User: Which surface of the MoaD family protein from Halobacteria does this nanobody cover?

Target: MELELRYFAMIREAVGERTTTREFDSGTTVRDVLATLENDYPDLEGTLLADDGTIARSVTVLRNGTNVTHLERGATELADGDTLSITPPVTGG

Starting nanobody: QVQLVESGGGLVQAGGSLRLSCAASGFTSSIYLMNWFRRAPGKEREFVAAILVDFDETFYTDSVQGRFTISRDHAKNTVSLQMNSLRPEDTAVYYCAAEVSSGGIYYVYWGQGTRVTVSA

Computed backbone of the complex, before any changes:
């Protein structure tokens, strides 16, 4: 499946791009995507996921405009054509 | 100096509409998120709507979904909140907020607020 990943602020600085389009296996979760990004980008290592595998408190993830805290958090499953936005903390939402 | 100035508040009857605006100036770092929050009498400040600046990706609290629309003027660094089908429970002071990340440090700047009163 294909995802559009959007990067904001310091996450964008670490990736070097505003957006990337990437392929992932069916059944991929938000946690899996974040782990892949930490592996692929040295400046992101240890910044997106906490030690227990939860999404870091310094990071907000939106799936198609919905904060994943209102879904299954890191266990949220992704679908072909989804957009994932990875941002610093959002005071609201 | 960093400044957020809200405008457009006022008195309106239930079922009516208002449009709020927020002008941002003096920011040296890029704003990544513009928000509207509101504080009703005797309640805590609550999230209303936000727009992620680079992609104009929007999201809303459930109680305003389908009635309120946040939008941004890319050229003027302003954000607007179109409020339709207003209800008495929408009565509040509405605050604009800008969220900025600089040097790995996270900042939130607040406007002074604009009052909206929705009468039955």
């Amino acid at each position: 499946m294909e995802l559009e990943l959007r990067y904001f602020a310091m996450i964008r600085e670490a990736v070097g791009e505003r957006t990337t389009t990437r392929e992932f296996d069916s059944g991929t979760t938000v946690r899996d995507v974040l782990a892949t990004l930490e592996n692929d980008y040295p400046d992101l290592e240890g910044t997106l996921l906490a030690d227990d595998g939860t999404i870091a408190r310094s990071v907000t993830v939106l799936r198609n405009g919905t904060n994943v805290t209102h879904l299954e958090r890191g266990a949220t499953e992704l679908a072909d054509g989804d957009t994932l936005s990875i941002t610093p903390p959002v005071t609201g939402g | 100096q960093v400044q957020l100035v809200e405008s457009g508040g006022g008195l309106v009857q239930a079922g009516g509409s208002l449009r709020l605006s927020c002008a941002a100036s003096g920011f040296t770092s890029s704003i990544y998120l513009m928000n509207w929050f509101r504080r009703a009498p005797g309640k805590e400040r609550e999230f209303v709507a936000a727009i992620l600046v680079d992609f104009d990706e929007t999201f809303y609290t459930d109680s305003v979904q389908g009635r309120f629309t946040i939008s941004r003027d890319h050229a003027k660094n302003t954000v607007s909140l179109q409020m339709n089908s207003l209800r008495p429970e929408d009565t509040a002071v509405y605050y604009c907020a800008a969220e900025v990340s600089s040097g790995g440090i996270y900042y939130v700047y607040w406007g002074q607020g604009t009052r909206v009163t929705v009468s039955a």

Advisor: It covers a strand face bearing the target's Arg6, Phe8, Leu62, Ser85 and Thr87, the nearby Arg12 and Arg18, and the tail from Pro88 to Gly93. The structures and binding effects here are a model's predictions, plausible but unmeasured. Numbering is sequential along each chain, with no antibody scheme. Each step is compared with the parent, the best design so far.

User: What does F55L do in the binder's CDR2?

Advisor: The predicted effect is negative. Phe55 lies against the target's Arg6, Phe8 and Arg18, and with leucine the nanobody cannot be placed reliably. A flat ring probably suits these aromatic and arginine neighbours better than a branched chain does.

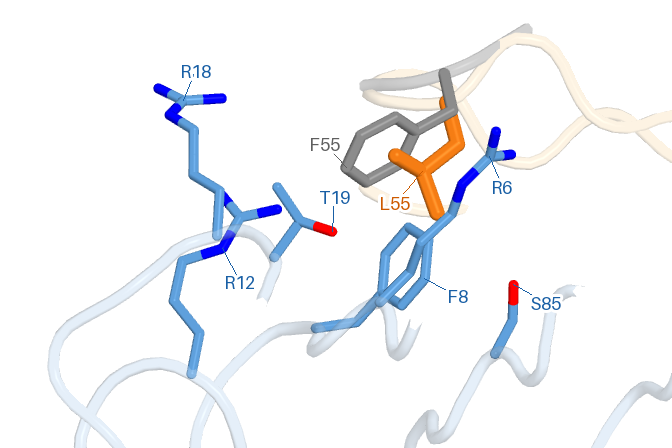
F55L on the parent's pose near target Arg6, Phe8 and Arg18, with the old side chain gray, the new one orange and target residues blue. Each close-up shows one of several predicted models, with close polar atoms joined by dashes; a bond that most other predictions lack is treated as absent in the text.

User: And Y32I, in CDR1?

Advisor: It has a negative predicted effect. Tyr32 rests on target Pro88 and hydrogen-bonds to the backbone of Pro89. The variant has no dependable pose, but isoleucine lacks both the ring and the hydroxyl, so either loss could matter.

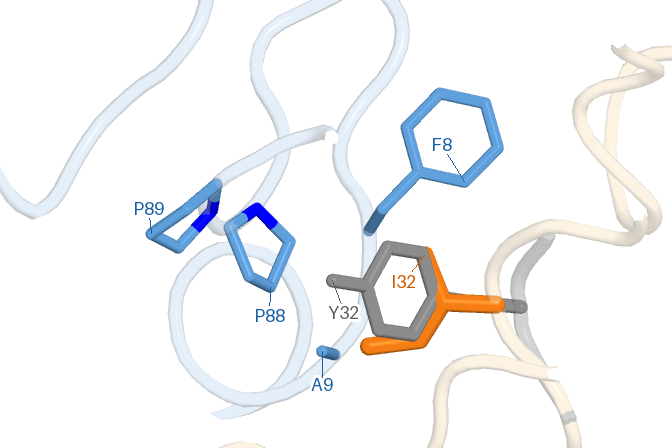
Y32I overlaid on the parent's pose, beside target Pro88 and Pro89.

User: What about Y32N?

Advisor: Here too the predicted effect is negative, and Tyr32 stays. The binding geometry is uncertain. Asparagine can form hydrogen bonds but offers little surface to target Pro88, which suggests that polarity cannot replace the ring.

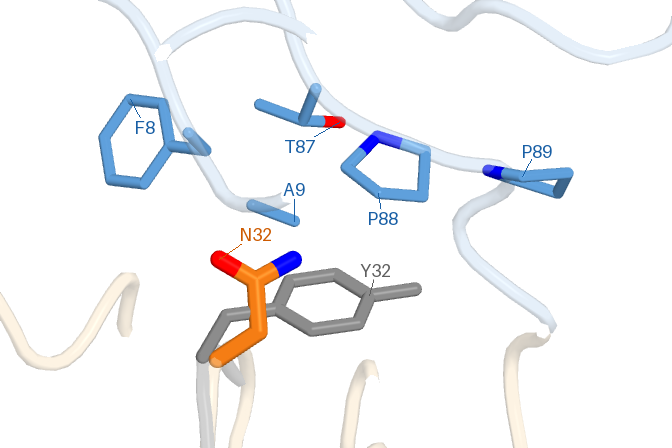
Y32N overlaid on the parent's pose, near target Thr87, Pro88 and Pro89.

User: How does F59M in CDR2 fare together with E99G in CDR3?

Advisor: The predicted effect is positive, and this variant becomes the parent. Met59 keeps the ring's contacts with target Leu62 and Val90 but not Gly93, while Gly99 gives up glutamate's hydrogen bonds to target Thr91.

Elsewhere, binder Ser101 meets target Ala9, and the backbone of binder Gly104 bonds to target Glu13. Binder Phe47 shifts along the tail to Thr91, and Tyr32 loses its hydrogen bond. Glycine may let CDR3 settle differently, though this step cannot separate the two substitutions.

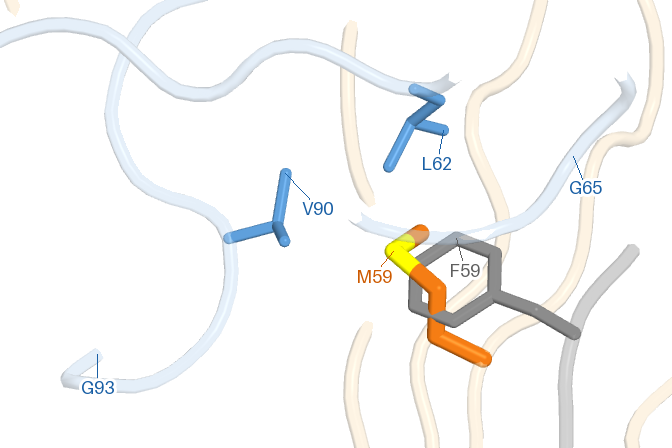
F59M with target Leu62, Gly65, Val90 and Gly93.

User: What happens with L52V in CDR2?

Advisor: The predicted effect is strongly negative. In the parent, Leu52 reaches Phe8 and Thr87 on the target's strands. Valine is also hydrophobic but one carbon shorter, so it may leave a gap, although there is no trustworthy pose to confirm that.

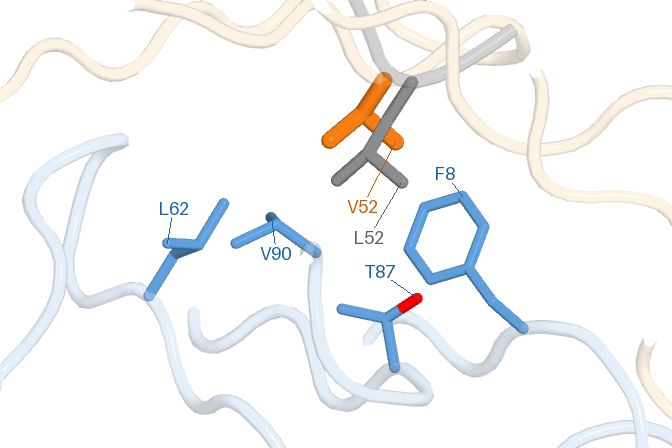
L52V among target Phe8, Leu62, Thr87 and Val90.

User: And M59F, which restores the starting residue?

Advisor: Its predicted effect is negative, so Met59 stays. Both side chains touch target Leu62 and Val90, and binder Glu57 even gains a hydrogen bond to the backbone of target Gly65. Methionine is favored in this parent, but the contacts do not explain why.

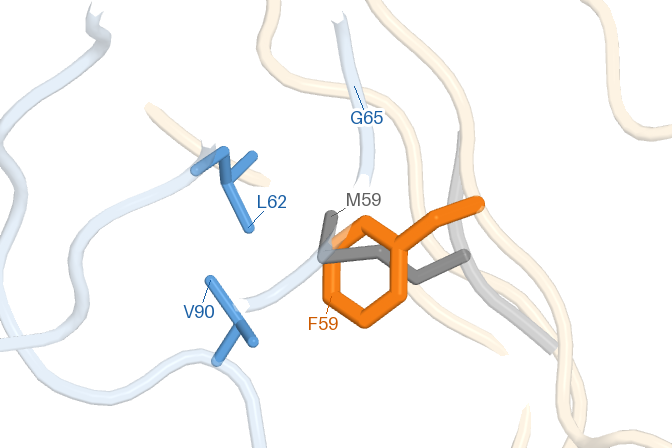
M59F beside target Leu62, Gly65 and Val90.

User: What comes of pairing N35R in CDR1 with L52Y?

Advisor: A large negative effect is predicted, with no reliable pose. Asn35 only grazes target Val90, while Leu52 fits against target Phe8 and Thr87. Both replacements are bulkier and could crowd the interface, so neither can be blamed alone.

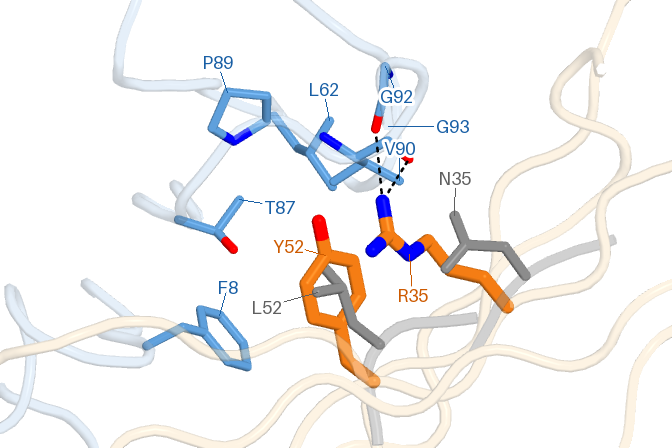
L52Y and N35R with target Phe8, Thr87, Val90 and Gly92.

User: How about D54E in CDR2 with S101F in CDR3?

Advisor: Together they have a negative predicted effect. Glu54 keeps aspartate's salt bridges to target Arg12 and Arg18, and Phe101 extends serine's contact with target Ala9 to Met10 and Glu13. Binder Gly104 loses its bond to that glutamate, which may offset the added packing.

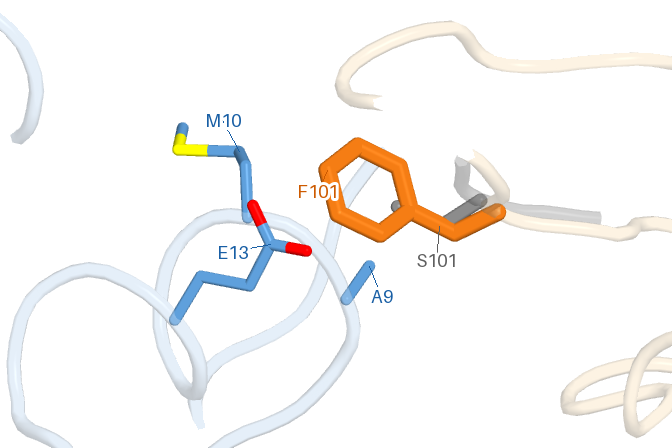
S101F beside target Ala9, Met10 and Glu13.

User: What does N35E do?

Advisor: The predicted effect is about neutral, and the parent keeps Asn35. Where asparagine brushes target Val90, glutamate hydrogen-bonds to Thr91 and to the backbone of Thr91 and Gly92. Other contacts appear too, but the binder loses those of Glu57 with target Leu62, Ser101 with Ala9 and Gly104 with Glu13. Gains and losses may cancel.

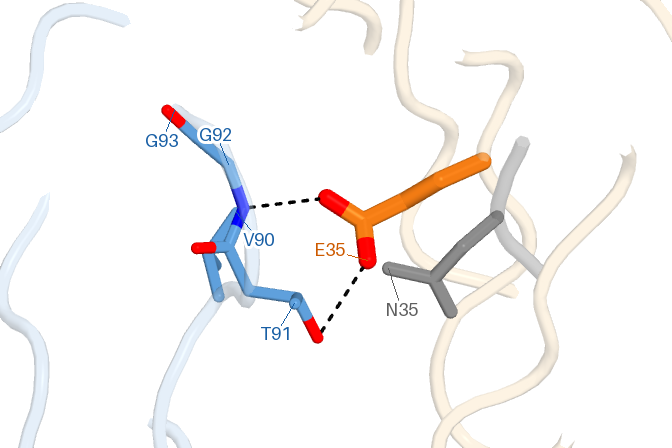
N35E along target Val90, Thr91, Gly92 and Gly93.

User: And L33F, in CDR1?

Advisor: That substitution has a strongly negative predicted effect. Leu33 sits against Val90 in the target's tail. The variant cannot be positioned with confidence, possibly because a rigid ring is too bulky for that space.

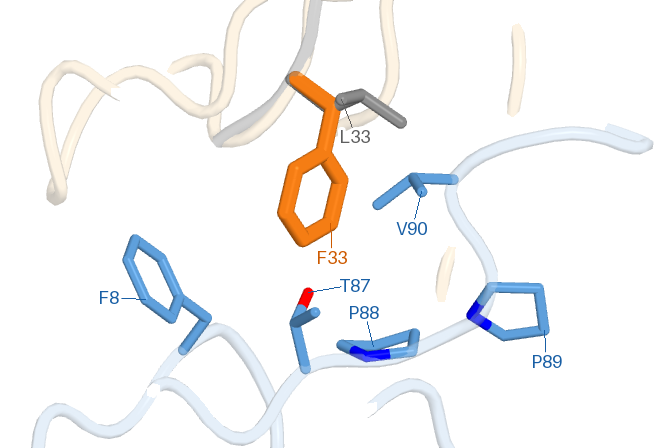
L33F overlaid on the parent's pose, near target Thr87, Pro88 and Val90.

User: What about L33Q?

Advisor: The predicted effect is negative, so Leu33 remains. Glutamine only skims target Thr87 through Val90. Binder Phe47 and Trp110 find new tail contacts, but Leu52 loses target Thr87 and Glu57 loses target Leu62. A polar amide is probably a poorer partner than leucine for the valine's methyl groups.

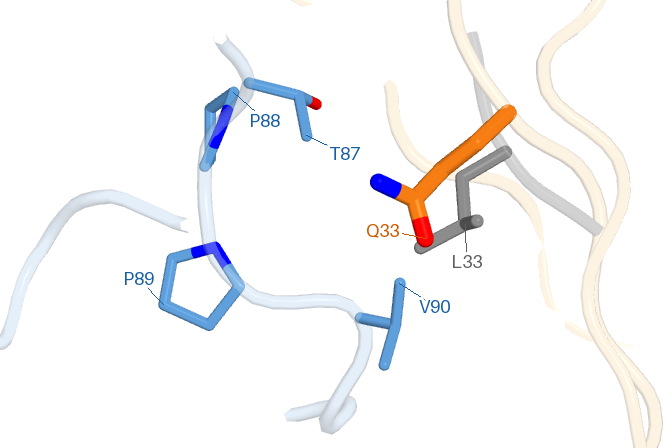
L33Q with target Thr87, Pro88, Pro89 and Val90.

User: Suppose D54E and M59F are combined with V108I in CDR3?

Advisor: This step's predicted effect is negative. Glu54 retains both salt bridges and adds packing on target Phe8, Arg12 and Arg18. Phe59 touches the same residues as methionine, and binder position 108 makes no lasting contact either way. The bond from binder Gly104 to target Glu13 disappears, but the cause remains unclear. Both steps containing D54E fall behind, yet neither isolates it.

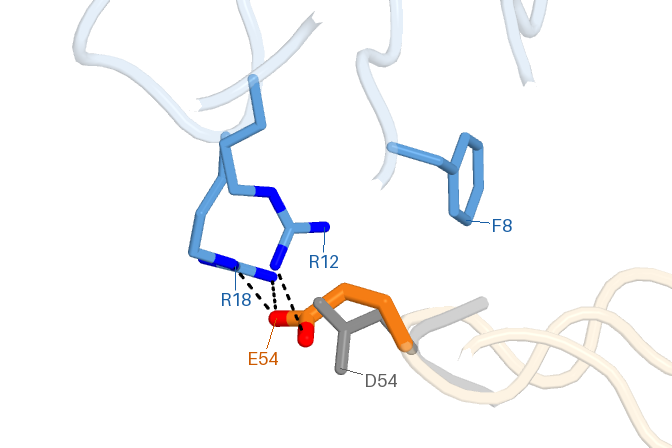
D54E with target Phe8, Arg12 and Arg18.

User: How does F55Q fare?

Advisor: The prediction is a large negative effect. Phe55 covers target Arg6 and Phe8 in this parent, and glutamine yields no convincing pose. Taken with F55L, this suggests that the site wants an aromatic face, which neither replacement supplies.

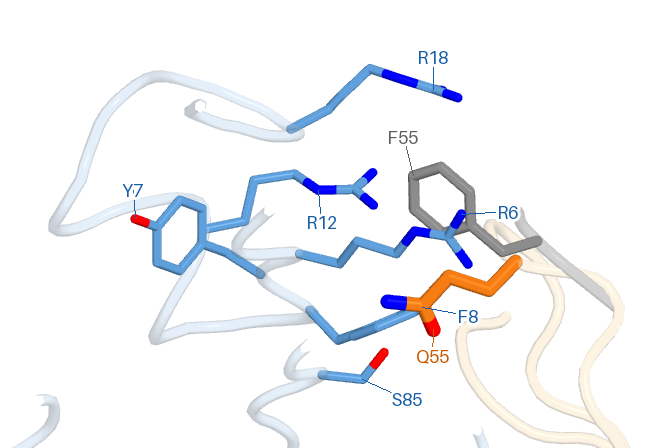
F55Q overlaid on the parent's pose, near target Arg6, Phe8 and Arg18.

User: What about L33M, T58A and Y106V, one in each CDR?

Advisor: Their predicted effect is positive, and all three pass into the new parent. Each keeps its target neighbour: Met33 lies on Val90, Ala58 grazes Gly65 and Val106 meets Pro88. Binder Asn35 and Val108 now also press on Val90, and Tyr32 bonds to the Pro88 backbone, while binder Phe47, Met59 and Gly104 each lose a contact.

Flexible, nonpolar methionine may fit where phenylalanine and glutamine do not, but the credit belongs to the set.

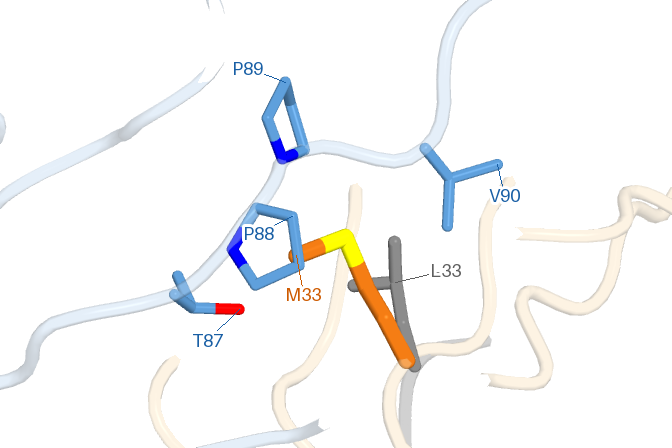
L33M beside target Thr87, Pro88, Pro89 and Val90.

User: What does Y32F do?

Advisor: It has a positive predicted effect and is carried forward. Phe32 keeps tyrosine's contacts with target Ala9, Pro88 and Val90, while dropping the hydrogen bonds to the backbone of Pro88 and Pro89. Alongside Y32I and Y32N, this points to the ring as the useful part. The hydroxyl's bonds may not repay the cost of taking it out of water.

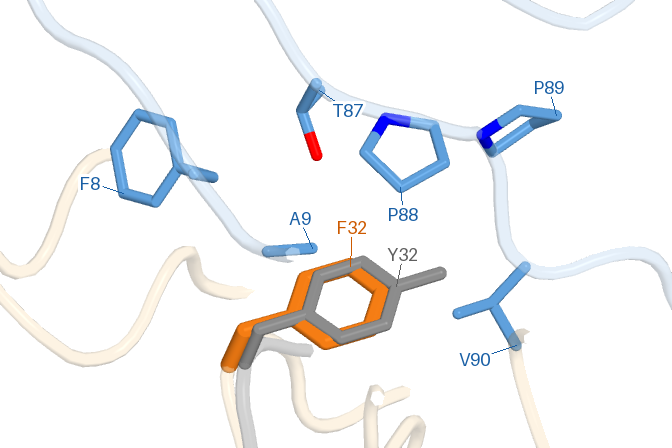
Y32F with target Ala9, Pro88, Pro89 and Val90.

User: And F32I together with N35D?

Advisor: The predicted effect is strongly negative, and no dependable pose emerges. Isoleucine removes the ring from target Ala9, Pro88 and Val90, while aspartate puts a charge where Asn35 touches that valine. The earlier Y32I makes ring loss a plausible cause, but either substitution could contribute.

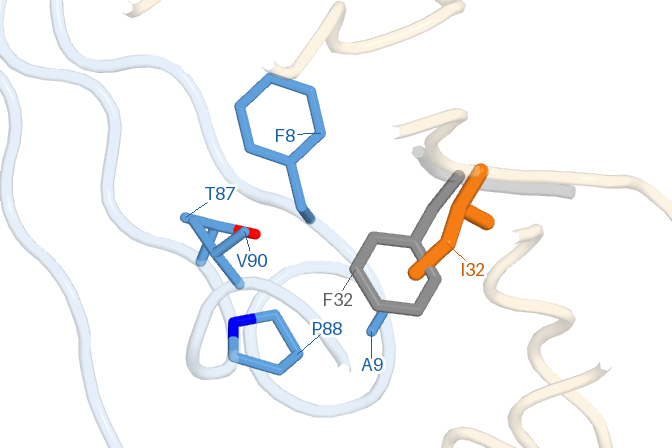
F32I near target Ala9, Pro88 and Val90.

User: What does M59F do in the current parent?

Advisor: Here the predicted effect is positive, and Phe59 is kept. Like methionine, it touches target Leu62, and the binder's framework residue Asp62 gains packing and a hydrogen bond with target His70. The same substitution is unfavorable in the earlier parent, so its value apparently depends on the intervening changes.

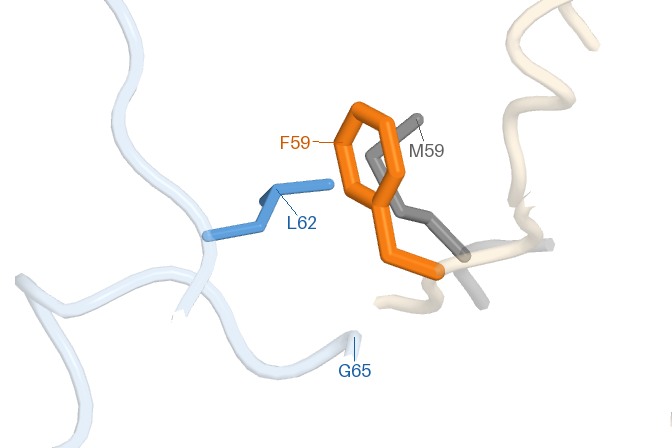
M59F beside target Leu62 and Gly65.

User: Which design comes out best overall?

Advisor: The best is this last variant: QVQLVESGGGLVQAGGSLRLSCAASGFTSSIFMMNWFRRAPGKEREFVAAILVDFDEAFYTDSVQGRFTISRDHAKNTVSLQMNSLRPEDTAVYYCAAGVSSGGIVYVYWGQGTRVTVSA

It differs from the start by Y32F, L33M, T58A, E99G and Y106V. Their combined predicted effect is strongly positive, and the interface is modelled with confidence.

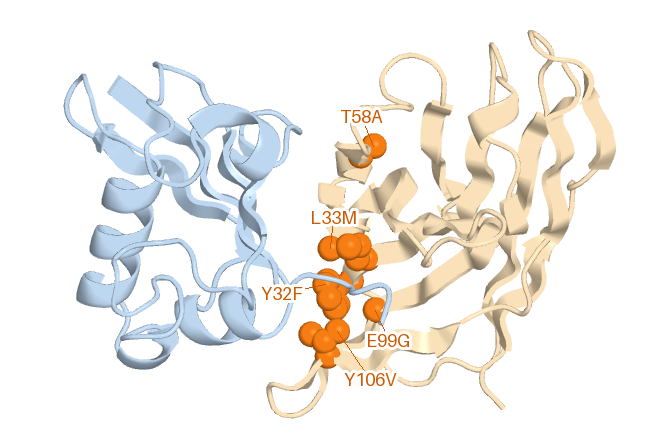
The whole final complex, with the target pale blue, the binder pale orange and side chains that differ from the start as orange spheres.

User: So what does this target want from a binder?

Advisor: The predictions favor a largely nonpolar cradle for the target's Pro88 and Val90. On the binder, that means an aromatic ring at 32, preferably phenylalanine, and methionine or leucine at 33, supported by Asn35, Phe37, Val106 and Val108. Over the strands, they favor binder Leu52 and an aromatic Phe55 around target Phe8. Target Leu62 takes methionine or phenylalanine at binder position 59, depending on the surrounding sequence.

Acidic side chains meet the target's arginines in the best model: binder Asp54 pairs with Arg12 and Arg18, and binder Glu57 with Arg6, though no step tests removing those charges.

The predictions argue against losing the binder's rings at 32 or 55, shortening Leu52, or putting a bulky ring or a polar amide at 33. Extra hydrogen bonds to the tail bring no clear predicted gain, so a close nonpolar fit appears to matter more there.